The target was a LuxR C-terminal-related transcriptional regulator from Epilithonimonas.

Target sequence: MMNFIALWDKFMLVEQKSSICNIKQLKRYPYFYNQLVSSYPELTTGQLQFCAMLRLNFTTKEIANYTNISVRSVETRKNRLRKLMNIPSDVDLNKWMMDF

Starting nanobody, numbered sequentially along the chain: QVQLQESGGGLVQAGGSLRLSCAASGQIDSIKTMGWFRQAPGKEREFVALILRGRGRTYYADSVQGRFTISRDNAETTVYLQMNSLKPEDTAVYYCAASSRPPTFTENLYDYWGQGTQVTVSS

The predicted pose of the binder on its target:
């Protein structure tokens, strides 16, 4: 499993997403990881990577392509995250994760 | 430390409206999220609504979406819950809560709590 720094490096190779890696994003990197682990210590490394992709505003299709899994499997992972974090069904996961 | 003081609870007929207020005092600069939870008799406390300081983004529980509105004053020291189209199922003690953490729907992650204010919706 790729750690958060490795995911960040790989994201920098995605041309369209590199603009998201501005100074504001860099300043929030250690805070996001630490708050996520502190608030939800049960998250697996894979789930932490999934949260990072959501925060970077990856779409379901982009996550599926990046991780080489089906869109259905990504939706299943989204539902599992909602249950674990008590996220209401109408909440946009990308938007909420970016607020984190 | 942060103190939270709720007001505005009471008795109202089904279909009616109430507005709750929560005033925050103390070391509020570290607070990132303010919100409302409620506890009906014999039930666990549940999330109702939250608002982020700064951007003012809001999130709602499915059961209140479209009926309740959370808002704040310009100084961000008072948070309001406008409750419209009230139902008997909304009867509960409503608690104001605040956290220095990122926004969350889980009560255990809120650091500060008010004393609660009773809302009773008669049929």
């Amino acid at each position: 499993m790729m750690n958060f720094i490795a995911l960040w490096d790989k994201f920098m190779l995605v041309e369209q997403k590199s603009s998201i890696c501005n100074i504001k994003q860099l300043k929030r990197y250690p805070y996001f990881y630490n708050q996520l682990v502190s608030s939800y210590p049960e998250l697996t490394t894979g789930q932490l990577q999934f949260c990072a992709m959501l925060r970077l505003n990856f779409t379901t299709k982009e996550i599926a392509n990046y991780t080489n899994i089906s869109v259905r499997s990504v939706e299943t992972r989204k539902n599992r995250l909602r249950k674990l974090m008590n996220i209401p069904s109408d909440v946009d996961l990308n938007k909420w994760m970016m607020d984190f | 430390q942060v103190q939270l003081q709720e007001s505005g609870g009471g008795l109202v007929q089904a279909g009616g409206s109430l507005r709750l207020s929560c005033a925050a005092s103390g070391q509020i600069d570290s607070i990132k999220t303010m919100g409302w939870f409620r506890q009906a008799p014999g039930k666990e406390r549940e999330f109702v609504a939250l608002i982020l300081r700064g951007r003012g983004r809001t999130y709602y529980a499915d059961s209140v979406q479209g009926r309740f509105t959370i808002s704040r004053d310009n100084a961000e020291t008072t948070v309001y819950l406008q409750m419209n189209s009230l139902k008997p199922e909304d009867t509960a003690v409503y608690y104001c809560a605040a956290s220095s953490r990122p926004p969350t729907f889980t009560e255990n992650l809120y650091d500060y709590w008010g004393q609660g204010t009773q809302v009773t919706v008669s049929s």

All the structures and binding effects that follow came from computational prediction, not from laboratory measurement.

The first trial paired two edits in the binder's CDR3, F105L and L109H. Phe105 had rested against the target's Asn86, Ile87, Pro88, Val91 and Trp96, and Leu109 against its Ser39 and Tyr40. Once both edits were made, the predicted interaction was undermined. The variant had no reliable placement on the target. Either a smaller side chain at 105 or a more polar one at 109 could have loosened the packing, and the starting design remained the baseline.

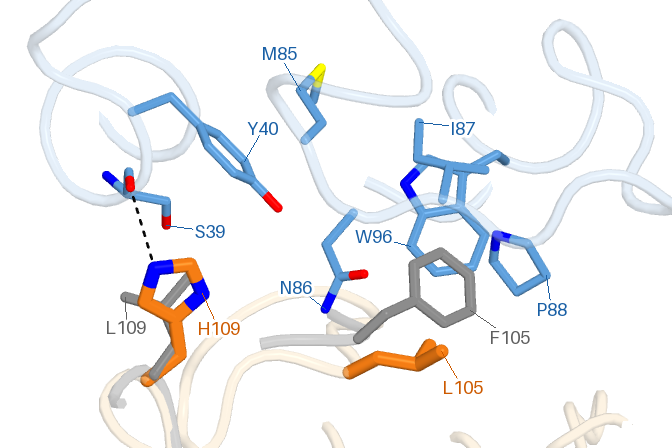
F105L and L109H near target Tyr40, Pro88 and Trp96, with old side chains gray, new ones orange and target residues blue. In every panel, a dashed line is a polar contact in that particular model; only those that persist from model to model count as bonds in the text.

The next trial was Y59W, in CDR2. Tyr59 had packed against target Val91 and Trp96 and hydrogen-bonded to Asp99 and the Trp96 backbone. The predicted outcome was a greatly destabilized complex, with no dependable binding geometry. Tryptophan is aromatic too, but it is bulkier and lacks the hydroxyl that probably tied this position to the target.

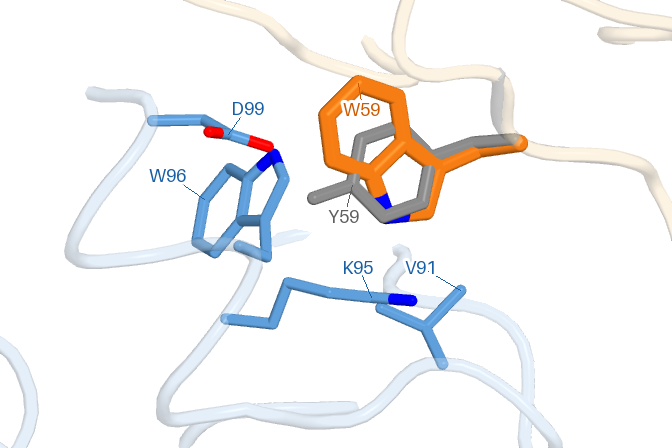
Y59W overlaid on the earlier pose, beside target Val91, Trp96 and Asp99.

Then came R101T, in CDR3, where arginine had hydrogen-bonded to target Ser38. The edit sharply weakened predicted binding and left the binder's position uncertain. Threonine can form hydrogen bonds, but it may have been too short to make this one.

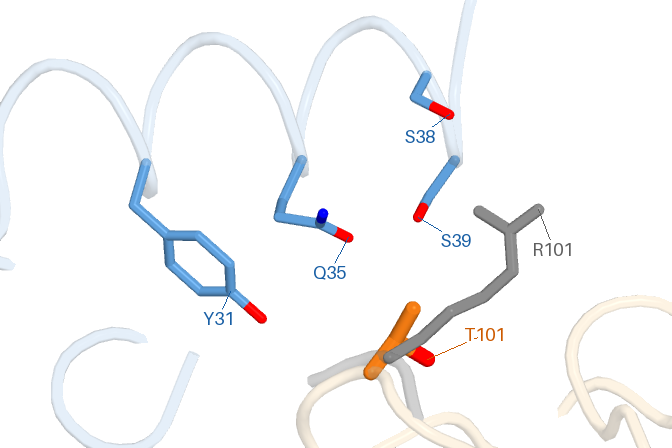
R101T overlaid on the earlier pose, near target Gln35 and Ser38.

Y59V and T106V were tried together, replacing the tyrosine on target Val91, Trp96 and Asp99 and a CDR3 threonine that hydrogen-bonded to target Asn86. With the binder carrying both, the complex was expected to be far less stable. No trustworthy arrangement emerged. Each edit removed a hydroxyl, a plausible cost, though their shares could not be separated.

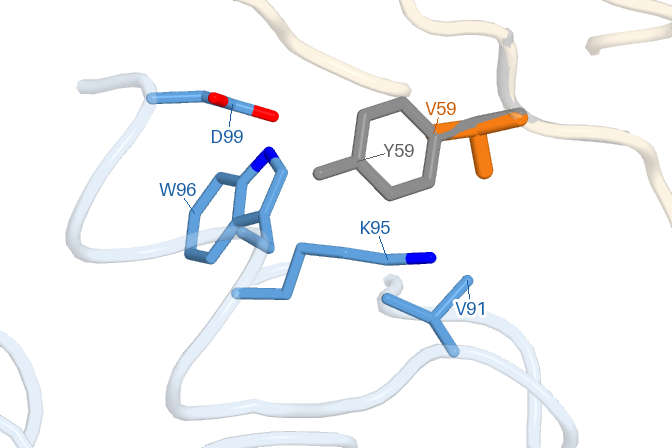
Y59V overlaid on the earlier pose, beside target Val91, Trp96 and Asp99.

R101W put a large ring in place of the arginine bonded to target Ser38. Once it was made, the modelled interaction was badly undermined, and the binder could not be placed with confidence. Since neither small threonine nor bulky tryptophan had served, the position probably suited a long, flexible side chain with a polar tip.

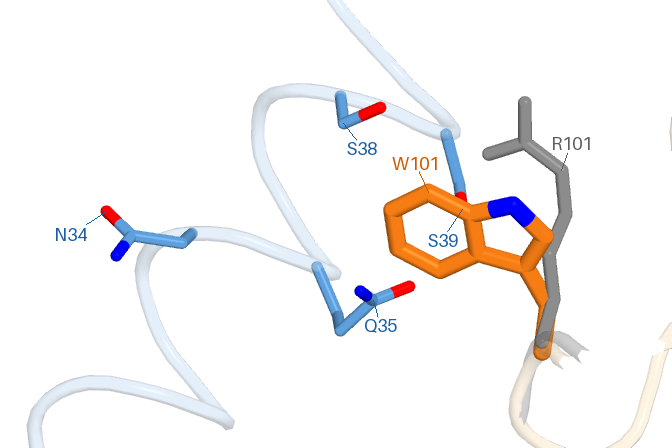
R101W overlaid on the earlier pose, near target Gln35, Ser38 and Ser39.

P102D changed the neighboring CDR3 proline, which had lain against target Gln35 and Phe100. The computed outcome was a heavily destabilized complex of uncertain geometry. A carboxylate is a poor partner for a phenylalanine face, and losing proline's ring may also have relaxed the loop.

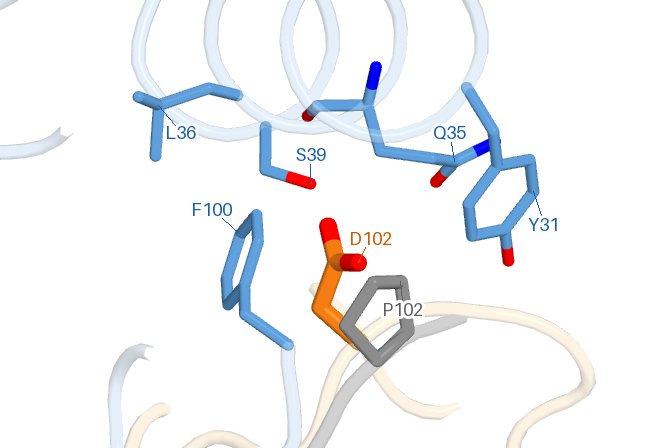
P102D overlaid on the earlier pose, near target Gln35 and Phe100.

Y59E returned to the tyrosine contacting target Val91, Trp96 and Asp99. It weakened predicted binding severely, leaving no convincing pose. Glutamate gave up both ring and hydroxyl, and would presumably have brought a negative charge close to the target's Asp99.

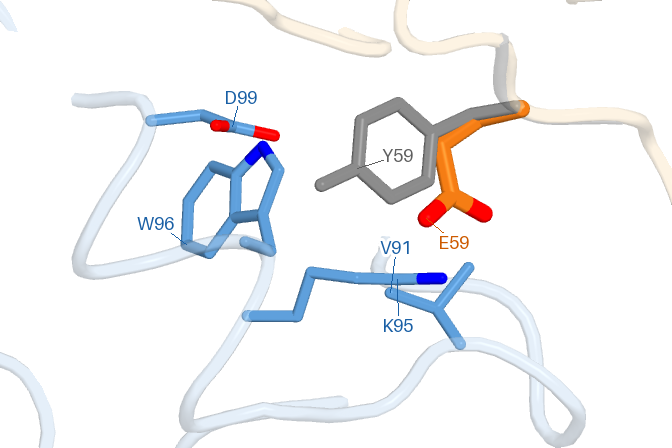
Y59E overlaid on the earlier pose, beside target Lys95, Trp96 and Asp99.

F105M replaced the ring lying on the target's Asn86 to Pro88 stretch, Val91 and Trp96. Given this edit, the complex was predicted to be much less stable, and its arrangement was in doubt. Methionine is hydrophobic but flexible, which suggested that this patch needed a particular shape as well as a nonpolar partner.

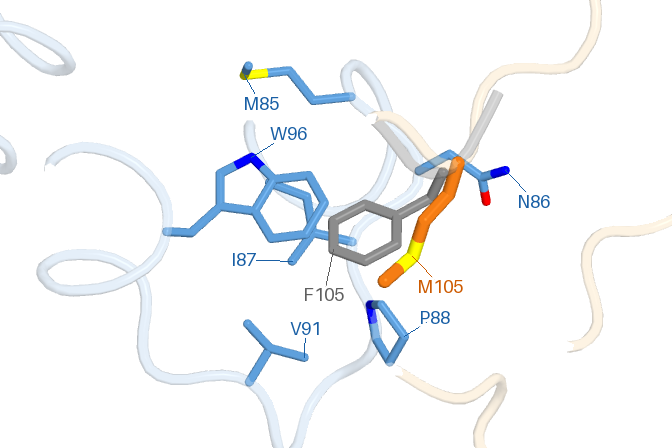
F105M among target Ile87, Pro88, Val91 and Trp96.

E107A changed a CDR3 glutamate that had made no consistent contact with the target. Once it was made, the predicted interaction was strengthened. Alanine made no lasting contact either, so the contacts did not explain the gain. Removing a negative charge or altering the loop's preferred shape might have helped. E107A was carried into the baseline.

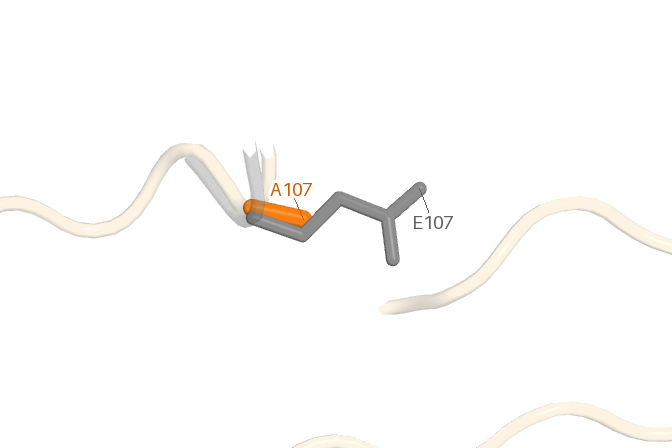
E107A, with no target residue near enough to be drawn.

The following trial combined Y59H and L109I. Tyr59 had still packed on target Val91 and Trp96 and bonded to Asp99, while Leu109 touched target Ser39 and Tyr40. The predicted outcome was a strongly destabilized complex with no reliable pose. Histidine's shorter reach could have accounted for this, although isoleucine's different branching may have contributed.

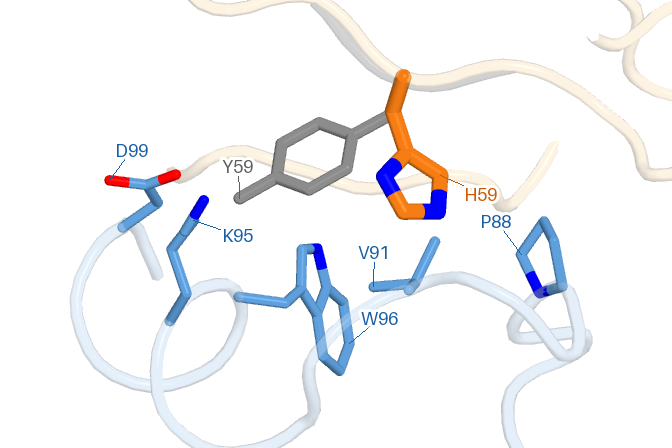
Y59H overlaid on the earlier pose, beside target Val91, Trp96 and Asp99.

R55Q and P102N came next. In this baseline, CDR2's Arg55 had formed a salt bridge with target Asp99, and Pro102 sat against target Gln35 and Phe100. The pair greatly weakened computed binding, and the binder's placement became unclear. Losing the charge pair or putting a polar group beside Phe100 could each have been responsible.

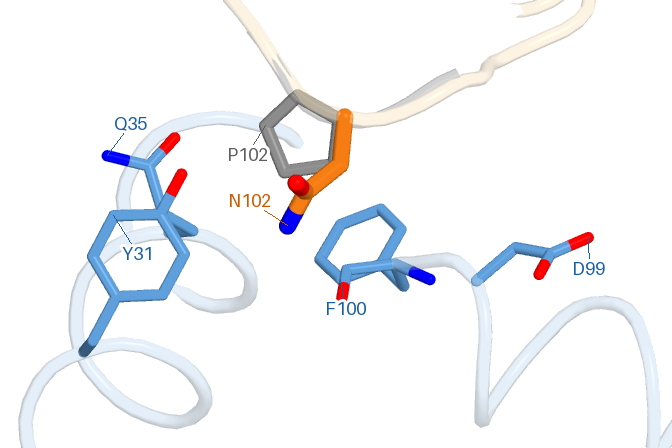
P102N overlaid on the earlier pose, near target Gln35 and Phe100.

F105Y added a hydroxyl to the ring resting on target Asn86, Ile87, Pro88, Val91 and Trp96. With that addition, the complex was expected to be far less stable. No credible pose was found. The patch perhaps offered neither room nor a partner for a polar tip.

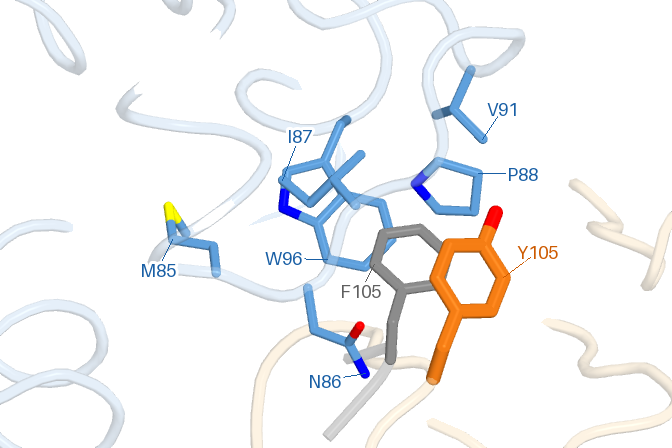
F105Y among target Ile87, Pro88, Val91 and Trp96.

R57K was then paired with Y59E. CDR2's Arg57 had packed against and salt-bridged to target Asp99, while lying near the positive charge of target Lys95. Tyr59 had shared Asp99 and touched Val91 and Trp96. Once both edits were made, the modelled interaction was severely undermined, without a dependable geometry. Y59E had done much the same alone, so this said little about lysine at 57.

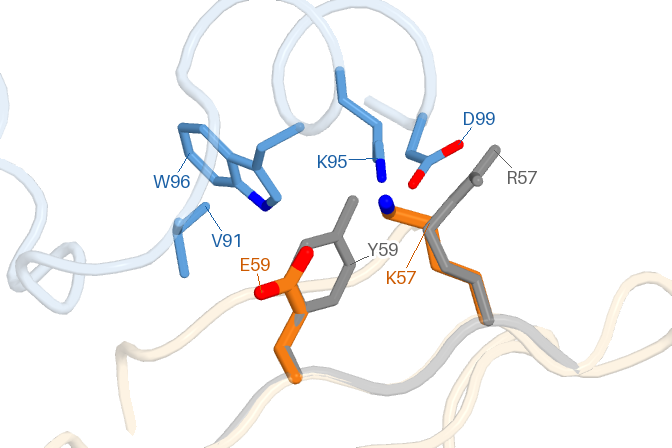
R57K and Y59E overlaid on the earlier pose, near target Lys95, Trp96 and Asp99.

Another trial joined K32R with R57S. Lys32, in CDR1, had hydrogen-bonded to target Tyr31, and Arg57 had paired with target Asp99 close to Lys95. The predicted outcome was a stabilized complex. Arg32 kept the bond to Tyr31, packed against it, and also bonded to the Asp99 backbone. Ser57 hydrogen-bonded to Asp99 without putting a like charge near Lys95. Elsewhere, binder Arg55 gained packing on Asp99 and a bond to the target's Met98 backbone, and binder Pro103 gained packing on Trp96. Arginine's broader tip and relief of repulsion were both plausible causes, but neither edit was tested alone. Both entered the baseline.

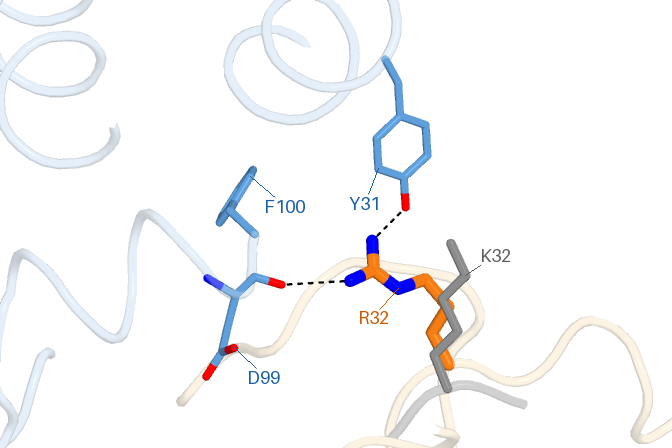
K32R beside target Tyr31, Asp99 and Phe100.

P102L and T104Y both fell in CDR3, where Pro102 had touched target Gln35 and Phe100 and Thr104 had hydrogen-bonded to target Tyr40. Together they weakened predicted binding. Leu102 kept the proline's partners, while Tyr104 packed on Ser39 and Tyr40 and bonded to Ser39 instead. However, binder Arg55 lost its Met98 bond and Asp99 packing, and binder Asp62 lost a bond to the target's Asp90 backbone. The larger side chains may have shifted the binder, gaining contact locally at a cost farther away.

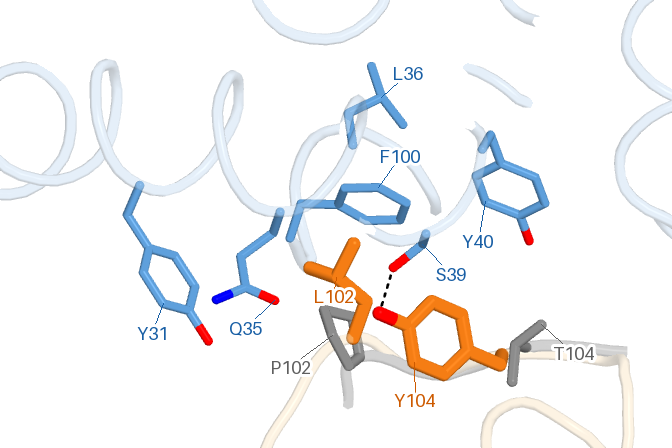
P102L and T104Y near target Gln35, Ser39, Tyr40 and Phe100.

Y59L was tried with T104L. By now Tyr59 packed on target Val91, Trp96 and Asp99, with hydrogen bonds to Lys95, Asp99 and the backbone of Lys95 and Trp96. Thr104 still bonded to target Tyr40. With both leucines in place, the complex was predicted to be much less stable, and its pose was unresolved. Leucine's side chain cannot hydrogen-bond, so either position may have lost an anchor.

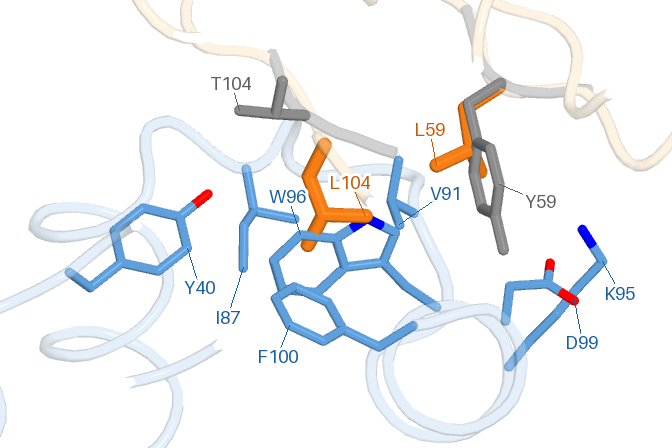
Y59L and T104L overlaid on the earlier pose, near target Tyr40, Trp96 and Asp99.

F105T revisited the phenylalanine against target Asn86 to Pro88, Val91 and Trp96. Once it was made, the computed interaction was deeply undermined, and no secure placement remained. Small, polar threonine probably left the patch uncovered. Like the other replacements here, it seemed unable to reproduce the fit of a plain aromatic ring.

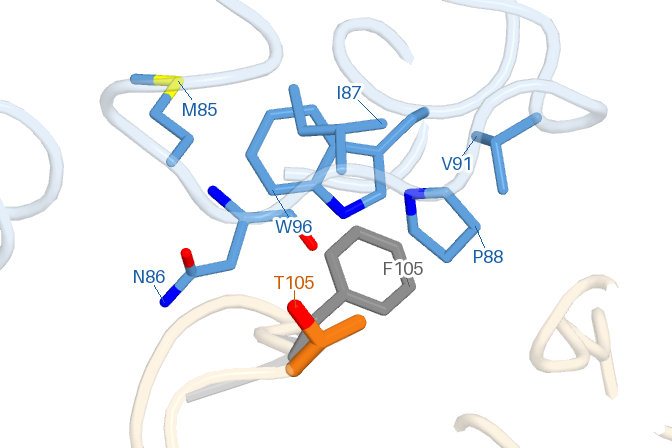
F105T overlaid on the earlier pose, among target Ile87, Pro88, Val91 and Trp96.

T106R lengthened the CDR3 residue that had hydrogen-bonded to target Asn86. The predicted outcome was a stabilized complex. Arg106 kept that bond, packed on target Tyr40, formed a salt bridge with Glu42 and bonded to the Leu84 backbone. Binder Arg101 gained a bond to target Ser38, although Leu109 lost Tyr40 and Arg55 lost its Met98 bond and Asp99 packing. Arginine's reach and charge likely outweighed those losses by engaging groups that threonine had left unused. The edit was kept.

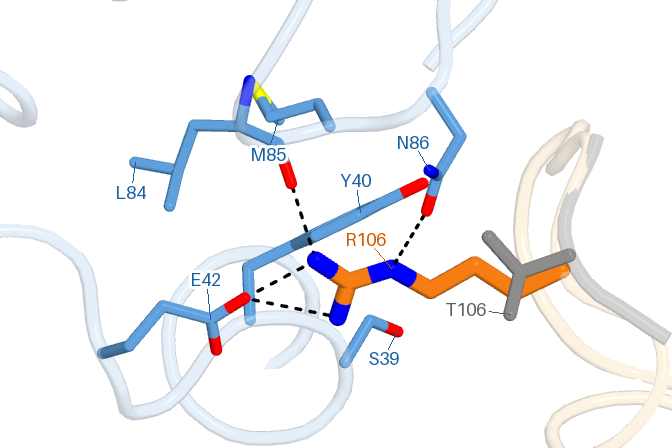
T106R among target Tyr40, Glu42, Leu84 and Asn86.

That variant was the best overall. It carried K32R, R57S, T106R and E107A, its modelled interface was confident, and its predicted binding was far better than at the start.

Final sequence: QVQLQESGGGLVQAGGSLRLSCAASGQIDSIRTMGWFRQAPGKEREFVALILRGRGSTYYADSVQGRFTISRDNAETTVYLQMNSLKPEDTAVYYCAASSRPPTFRANLYDYWGQGTQVTVSS

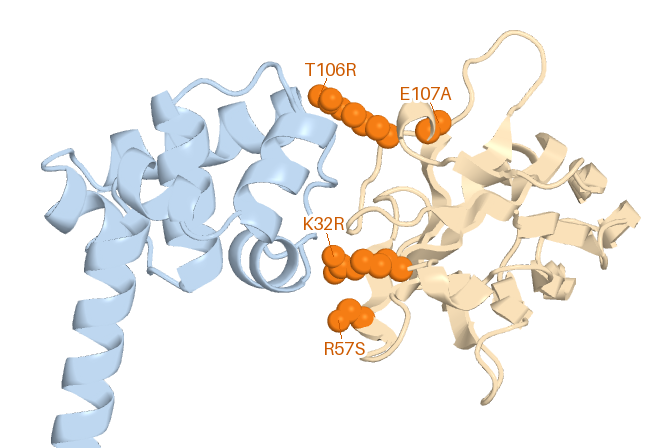
The whole final complex, with the target pale blue, the binder pale orange and side chains that differ from the start as orange spheres.

So what did this target want from a binder? The predictions favored phenylalanine at binder position 105 and tyrosine at 59, both against the target's Val91 and Trp96, with the tyrosine also bonding to Asp99. They favored arginine at 101 for the target's Ser38 and Ser39, and proline at 102 against its Gln35 and Phe100. Binder Pro103 and the framework's Phe47 and Asp62 also made contacts but were never varied. Binder Thr104 and Leu109 were changed only in pairs, so the case for keeping them was less certain.

Around that core, the predictions favored a long, positive side chain at binder position 106 to reach the target's Glu42, and alanine over glutamate at 107. They also favored, as a pair, arginine at 32 against target Tyr31 and a small, neutral hydrogen-bonding residue at 57, near target Asp99 and Lys95. They argued against acidic residues at 59 or 102, a short or bulky aromatic substitute at 101, and even conservative-looking swaps of the rings at 59 and 105.